# Side-chain preferences at an antibody interface with a DUF6429 protein

A phenylalanine in a surface loop marked the binding site on the target, a bacterial DUF6429 domain-containing protein. The binder was an antibody Fv.

Target sequence: MRCDEDKVNDAVLALLMLTAHEEGEFAARAWKGHDWDVLNRLHEKGFIGDPVSKAKSVLLTPAGLAKGRKLFEELFAKPS

Starting Fv: VH: QVQLQESGPGLVKPSETLSLTCTVSGFTVEYNPLHWVRQAPGKGLEWLGVIFLDGTIKYNTPFTSRLTISVDTSKNQFSLKLSSVTAADTAVYYCARQKLFGLDHWGQGTLVTVSS VL: EIVLTQSPDFQSVTPKEKVTITCRASQSVSFSLHWYQQKPDQSPKLLIKHGDELQSGIPSRFSGSGSGTDFTLTINSLEAEDAATYYCQQDYKLPVTFGQGTKLEIK

Co-folded model of the target and the binder:
Amino acid sequence: MRCDEDKVNDAVLALLMLTAHEEGEFAARAWKGHDWDVLNRLHEKGFIGDPVSKAKSVLLTPAGLAKGRKLFEELFAKPS
Amino acid sequence: QVQLQESGPGLVKPSETLSLTCTVSGFTVEYNPLHWVRQAPGKGLEWLGVIFLDGTIKYNTPFTSRLTISVDTSKNQFSLKLSSVTAADTAVYYCARQKLFGLDHWGQGTLVTVSS
Amino acid sequence: EIVLTQSPDFQSVTPKEKVTITCRASQSVSFSLHWYQQKPDQSPKLLIKHGDELQSGIPSRFSGSGSGTDFTLTINSLEAEDAATYYCQQDYKLPVTFGQGTKLEIK
């Protein structure tokens, strides 16, 4: 079955928030444990730094953090 | 092509308000953090403040009572007002953006001289 | 406020030499340290982001290293066009701060 790549991108970006760490004002790290094609698309859209590196993590940009937090709230967060 | 350009009066009298506009092209102001940075003649760089993607504005502590940063999304403009200026506010003023990491694009800068 | 202290303040250098500039933070900035080059009457130009990542379009003779509190910018074979003032900058915590600058001149 064909998938909606935009929804897959959104889901992965939201899931990156689960491992967000070393969070500063303008960047955070998250673990790379996702499909390479999705990570490349998120990079092309400006939500993460270049996933092609030796590090086990990717860097979330300010746009990635903002959108990832919003998507995490919409898709996965428990009501508070 | 990404461009930022500062504009405003080059001379401001003491006690008055310095007002600058950064006009941007090649991106929209609502999708990238935008910063103001200044540099007094012969001195280093001093960060003034930022507007984040969600519209939140943060100022460097010495400026919180005098500085206003604003954005006009319809004109793709990013503005600065600094009240009650003195000679110590004489500097080149830069606007700069962060797309991914670091301040990857800067305006050419505009010199503002505070003098009687 | 995180203070960034650069060393040296000034260095007169010979072309083709290796040049090393250091930046020490008063507390950890993790990986959030960037380097800029500023030539006279020009805007700063981003060289290195996150301590060691070369910005697109910057010559490979520039490199960076470090994390936490101690960072180094290296120019492996200085060219005349590299005469400029270099700044480190952290954006780990607000306020964003810059080092005082390091001026390189050609002998």

All structures and outcomes were computed: a prediction, not an assay, decided each comparison. The prefixes H: and L: denote the binder's heavy and light chains, unprefixed residues belong to the target, and numbering is sequential along each chain. Each variant was built on and compared with the baseline, the best design up to that point.

In the starting model, both chains surrounded Phe26. The light chain also met the loop leading up to it from Glu22, while the heavy chain covered Leu59 through Ala63.

## CDR-H3 and CDR-L3

H:Leu100Ile was predicted to disfavor complex formation. In CDR-H3, H:Leu100 had rested against Gly46 and Thr61, whereas isoleucine reached only Thr61. Neighboring H:Phe101 also lost Gly49 and Leu60, and L:Phe31 lost Ala27. Isoleucine branches closer to the backbone, which may have unsettled the loop's fit despite its similar hydrophobicity. The leucine was retained.

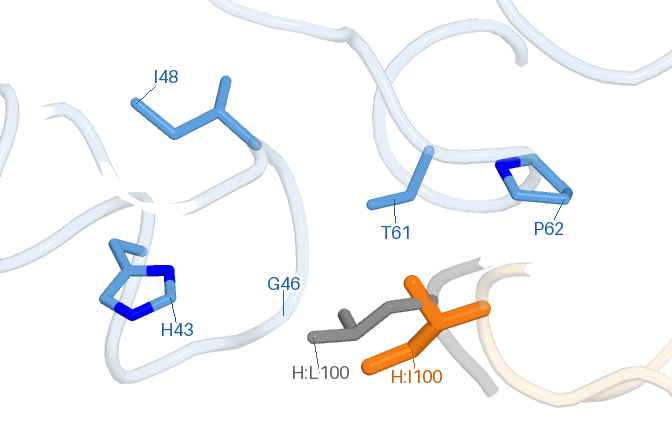
H:Leu100Ile is shown with the old side chain in gray, the new one in orange, and target residues including Gly46 and Thr61 in blue. Each close-up shows one of several predicted models, with close polar atoms joined by dashes; the text goes by what most predictions agree on, which may be fewer bonds.

Had L:Asp91Leu+L:Tyr92Lys been adopted, the target would have been held far more weakly, according to the prediction. In CDR-L3, L:Asp91 had lain against Phe26, while L:Tyr92 covered Gly24 and shared a backbone hydrogen bond with Glu25. The variant could not be placed reliably on the target. Loss of the ring or the shift toward positive charge might have been responsible.

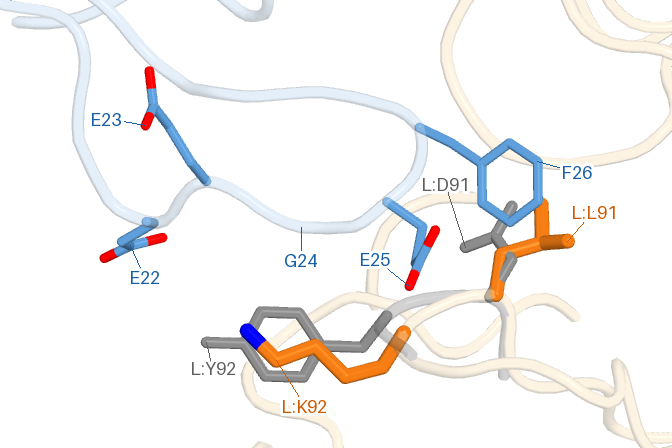
L:Asp91Leu+L:Tyr92Lys is shown beside the target loop from Glu22 to Phe26.

With H:Phe101Leu+L:Asp91Arg, the modelled binder held the target much less firmly. H:Phe101 had spanned Ala27, Gly49, Leu59, Leu60 and Thr61, a largely nonpolar patch suited to a broad ring. No dependable bound arrangement emerged for the variant. Leucine may have underfilled that patch, or arginine may have crowded Phe26.

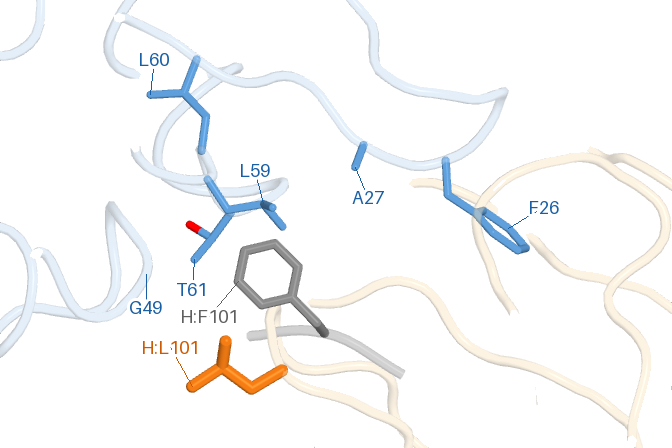
H:Phe101Leu is shown with target residues including Ala27, Gly49 and Leu59.

When L:Tyr92Trp was assessed, its predicted binding was stronger than the baseline's. Tryptophan preserved the Gly24 contact and the backbone hydrogen bond to Glu25, and extended to Glu22 and Glu23. The larger ring's coverage of this loop apparently outweighed a lost contact between L:Phe31 and Ala28. This variant became the baseline.

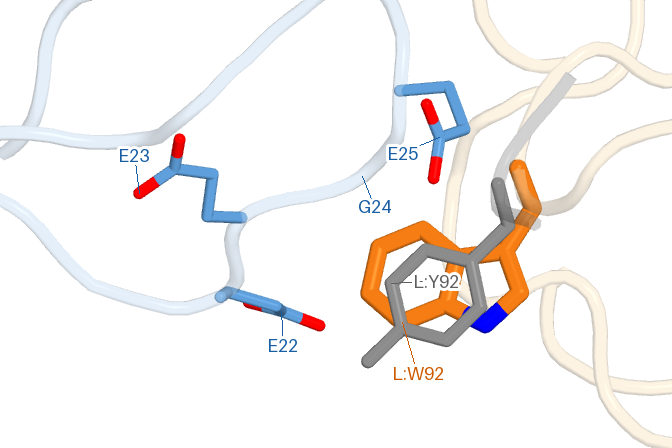
L:Tyr92Trp is shown against Glu22, Glu23, Gly24 and Glu25.

H:Gln98Leu+L:Trp92Tyr was computed to make complex formation less favorable. In CDR-H3, leucine still met Phe26 and Pro62 but could not supply glutamine's hydrogen bond to the Phe26 backbone. Tyrosine gave up Glu22 and Glu23. Elsewhere, L:Phe31 regained Ala28 and L:Val96 parted from Phe26. Removal of the tryptophan plausibly contributed, leaving the leucine's own effect unclear. The pair was set aside.

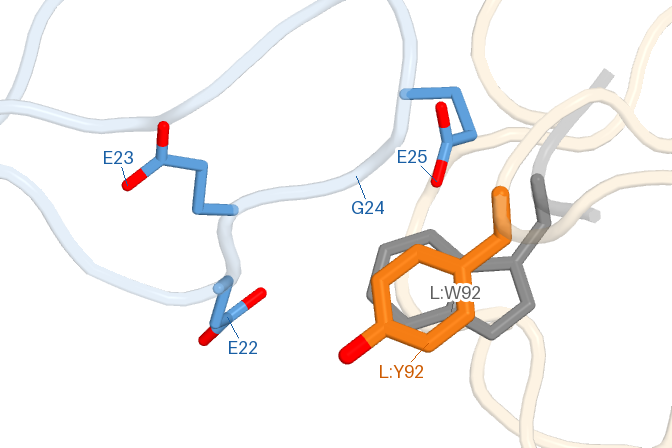
L:Trp92Tyr is shown beside Glu22 through Glu25.

Adopting H:Leu34Asn+H:Gln98Leu was expected to tighten the hold on the target. H:Leu98 again touched Phe26 and Pro62 without the hydrogen bond, and L:Val96 again lost Phe26. Position H:34, in CDR-H1, made no persistent target contact with either side chain. The contacts did not explain the gain, although a nonpolar residue could suit the space between phenylalanine and proline rings. Both mutations entered the baseline, with neither credited alone.

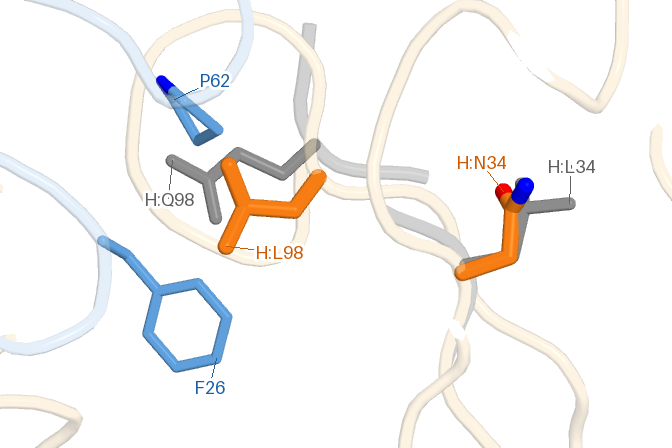
H:Leu34Asn+H:Gln98Leu is shown with Phe26 and Pro62.

## The surroundings of Phe26 and Leu59

With H:Phe52Ala+L:Leu94Pro, the binder's predicted grip loosened. H:Phe52, in CDR-H2, had leaned on Phe26, but alanine made no lasting contact. In CDR-L3, proline kept the leucine's contact with Glu25 and lost that with Phe26. L:Phe31 also lost Glu22. A new salt bridge from H:Lys58 to Glu25 seemingly could not offset the reduced enclosure of Phe26, and the baseline stood.

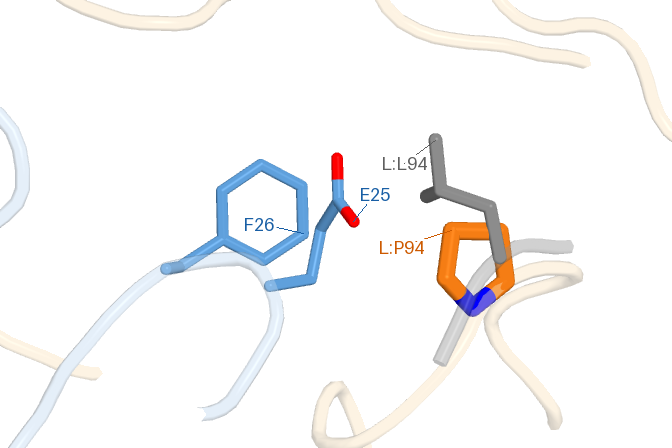
L:Leu94Pro is shown next to Glu25 and Phe26.

Assessed for target binding, H:Phe101Arg was predicted to be far weaker than the baseline. The phenylalanine had bridged Ala27, Gly49 and Leu59 through Thr61, whereas the arginine variant had no well-defined placement. Burying a charge against this mostly nonpolar surface was probably costly. H:Phe101 was kept.

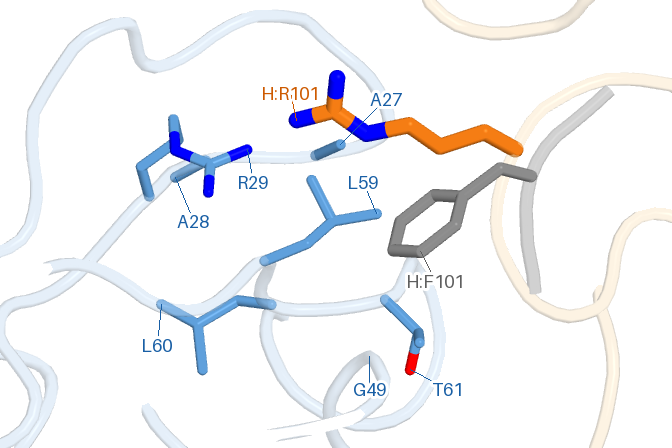
H:Phe101Arg is shown with target residues including Ala27, Arg29, Gly49 and Leu59.

H:Lys99Ser+L:Asp91Ile was predicted to disfavor complex formation strongly. H:Lys99, in CDR-H3, had only grazed Thr61 and Pro62, while L:Asp91 adjoined Phe26. The variant's model was too uncertain to assign new contacts, and it was dropped. Leucine, arginine and isoleucine at L:91 had each accompanied a large decline, suggesting a preference for the small, acidic aspartate, though another mutation was always present.

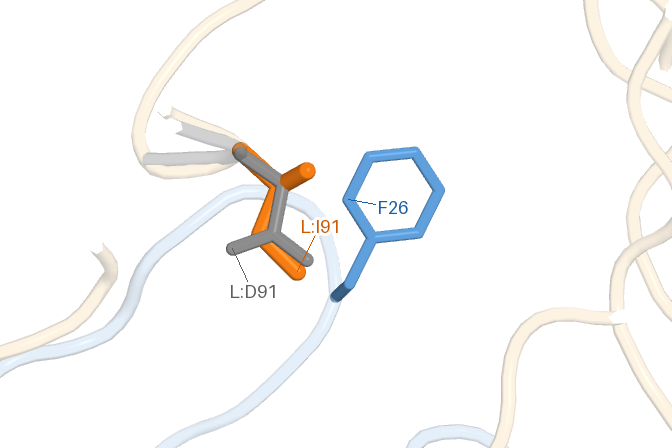
L:Asp91Ile is shown beside Phe26.

## CDR-H1 and its neighbors

Had H:Pro33Ser+L:Trp92Tyr been adopted, a weaker hold on the target would have been expected. In the baseline, H:Pro33 of CDR-H1 sat against both Phe26 and Pro62, which serine merely brushed. Tyrosine again fell short of Glu22 and Glu23, and H:Val50 lost Phe26. Reduced packing on either side could have accounted for the decline.

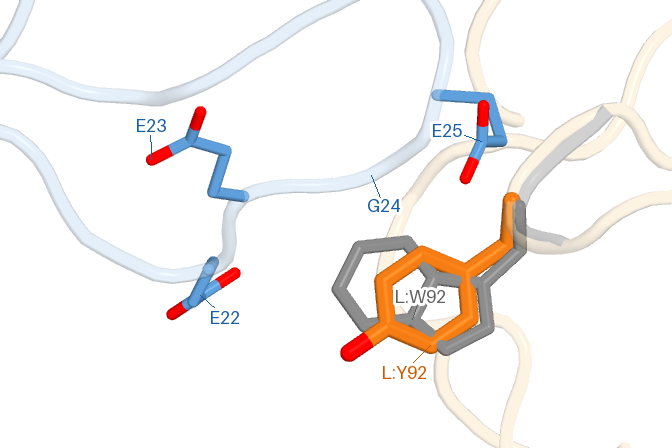
L:Trp92Tyr is shown along the Glu22 to Glu25 loop.

With H:Tyr31Asp+H:Leu98Ile, the modelled binder held the target more firmly. Isoleucine maintained the contacts with Phe26 and Pro62, and L:Val96 returned to Phe26. In CDR-H1, H:Asp31 made only glancing contact with Ala63, as the tyrosine had. A closer fit around Phe26 was a possible explanation, but the mutations were not tested separately. Both were carried into the baseline.

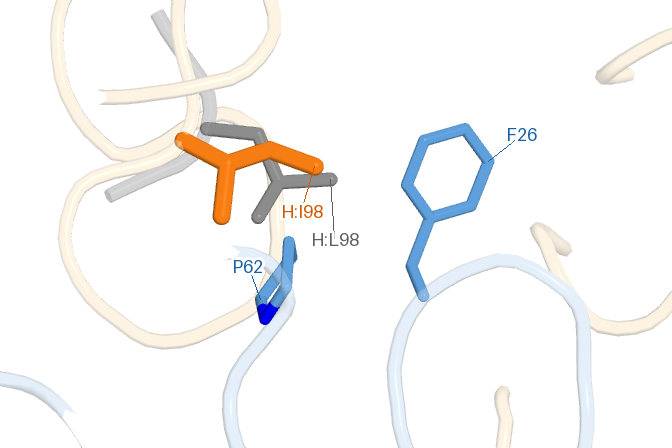
H:Leu98Ile is shown with Phe26 and Pro62.

When H:Pro33Asn+L:Trp92Tyr was assessed, its computed binding fell far below the baseline's. Asparagine kept the proline's contact with Phe26 but not with Pro62, and tyrosine relinquished Glu22 and Glu23. H:Ile98 also lost Pro62, and L:Val96 lost Phe26. Both flanks of the site appeared to loosen together, and the variant was discarded.

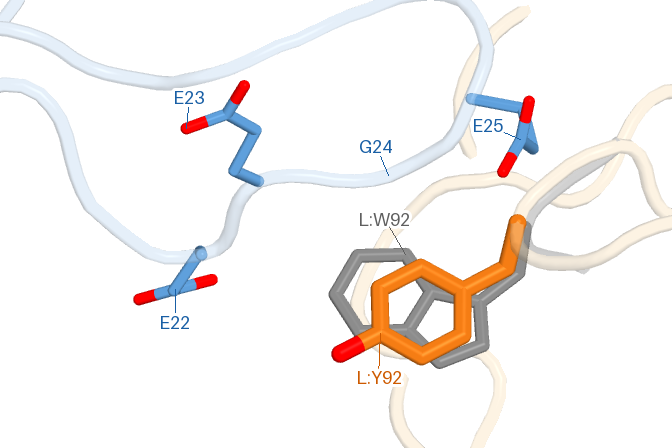
L:Trp92Tyr is shown facing Glu22, Glu23, Gly24 and Glu25.

H:Phe52Trp+L:Lys93Tyr was expected to disfavor complex formation. Tryptophan met Phe26 as phenylalanine had, while position L:93 in CDR-L3 remained at the fringe of Glu25. However, H:Leu53 lost the contact it made with Pro62 in the baseline, perhaps because the bulkier ring next door shifted CDR-H2. Neither mutation was kept.

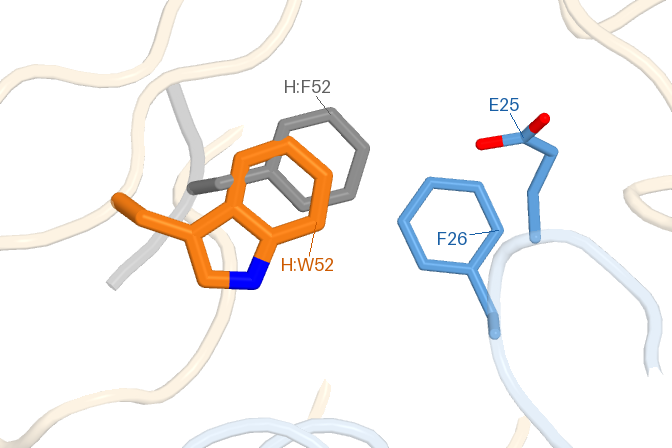
H:Phe52Trp is shown near Glu25 and Phe26.

Adopting H:Pro33Phe+L:His50Met was predicted to weaken the hold on the target greatly. Phenylalanine still reached Phe26 and Pro62, and methionine in CDR-L2 kept the histidine's contact with Leu59. Around them, H:Leu53 and H:Ile98 lost Pro62, H:Phe101 exchanged Gly49 for Pro62, and H:Phe52 gained Glu25. The rearrangement suggested crowding by the new ring, although a cost from methionine could not be excluded. The baseline was unchanged.

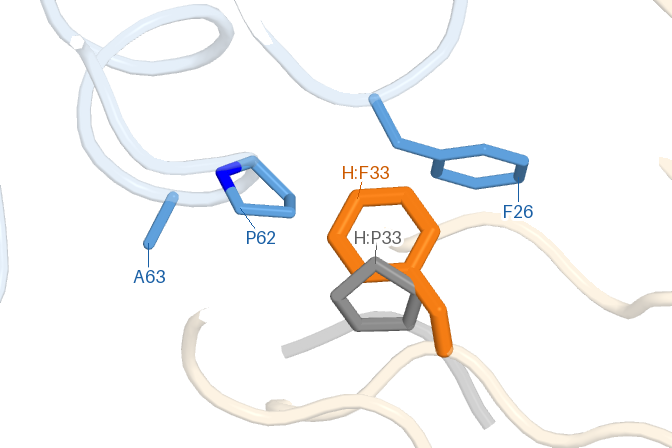
H:Pro33Phe is shown with Phe26, Pro62 and Ala63.

With H:Pro33Asn alone, the modelled binder held the target less firmly. Asparagine touched Phe26, but both it and H:Ile98 lost Pro62. The compact, nonpolar proline, which was retained, probably fitted this junction better. The decline was smaller than with H:Pro33Asn+L:Trp92Tyr, again supporting a contribution from L:Trp92.

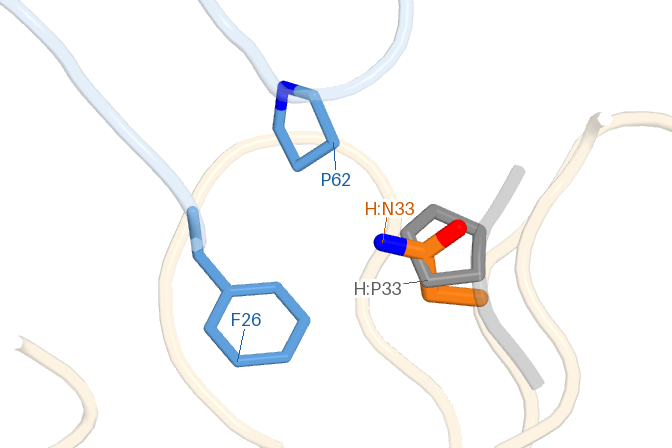
H:Pro33Asn is shown beside Phe26 and Pro62.

## The interface as a whole

The best design overall differed from the start by H:Tyr31Asp+H:Leu34Asn+H:Gln98Ile+L:Tyr92Trp. Its predicted binding was far stronger than that of the starting Fv, and its interface was modelled with confidence.

Final Fv: VH: QVQLQESGPGLVKPSETLSLTCTVSGFTVEDNPNHWVRQAPGKGLEWLGVIFLDGTIKYNTPFTSRLTISVDTSKNQFSLKLSSVTAADTAVYYCARIKLFGLDHWGQGTLVTVSS VL: EIVLTQSPDFQSVTPKEKVTITCRASQSVSFSLHWYQQKPDQSPKLLIKHGDELQSGIPSRFSGSGSGTDFTLTINSLEAEDAATYYCQQDWKLPVTFGQGTKLEIK

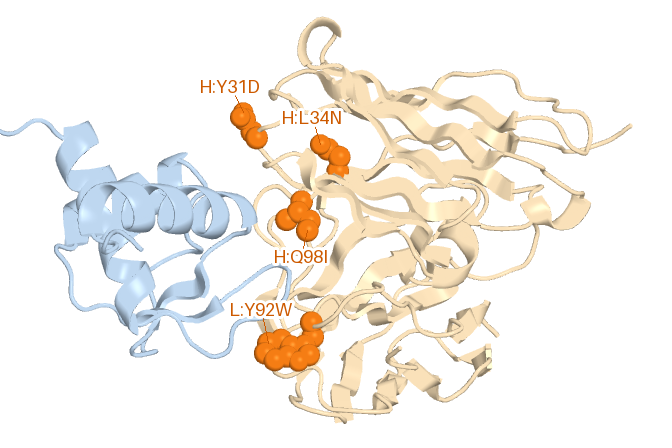
The final complex is shown with the target in pale blue, the binder in pale orange, and side chains that differ from the start as orange spheres.

The predictions favored a binder that enclosed Phe26 from both chains, using H:Pro33, H:His35, H:Phe52, H:Ile98, L:Asp91, L:Leu94 and L:Val96. A compact proline at H:33 and an aliphatic residue at H:98 also reached Pro62, and glutamine's hydrogen bond at H:98 appeared dispensable. On the flanks, they favored a broad tryptophan at L:92 along Glu22 to Glu25, phenylalanine at H:101 over the patch around Leu59, and leucine at H:100 against Gly46 and Thr61.

Single mutations argued against arginine at H:101, isoleucine at H:100 and asparagine at H:33. Less directly, paired mutations argued against replacing L:Asp91 or L:Leu94, shrinking or enlarging H:Phe52, and placing serine or a bulky ring at H:33.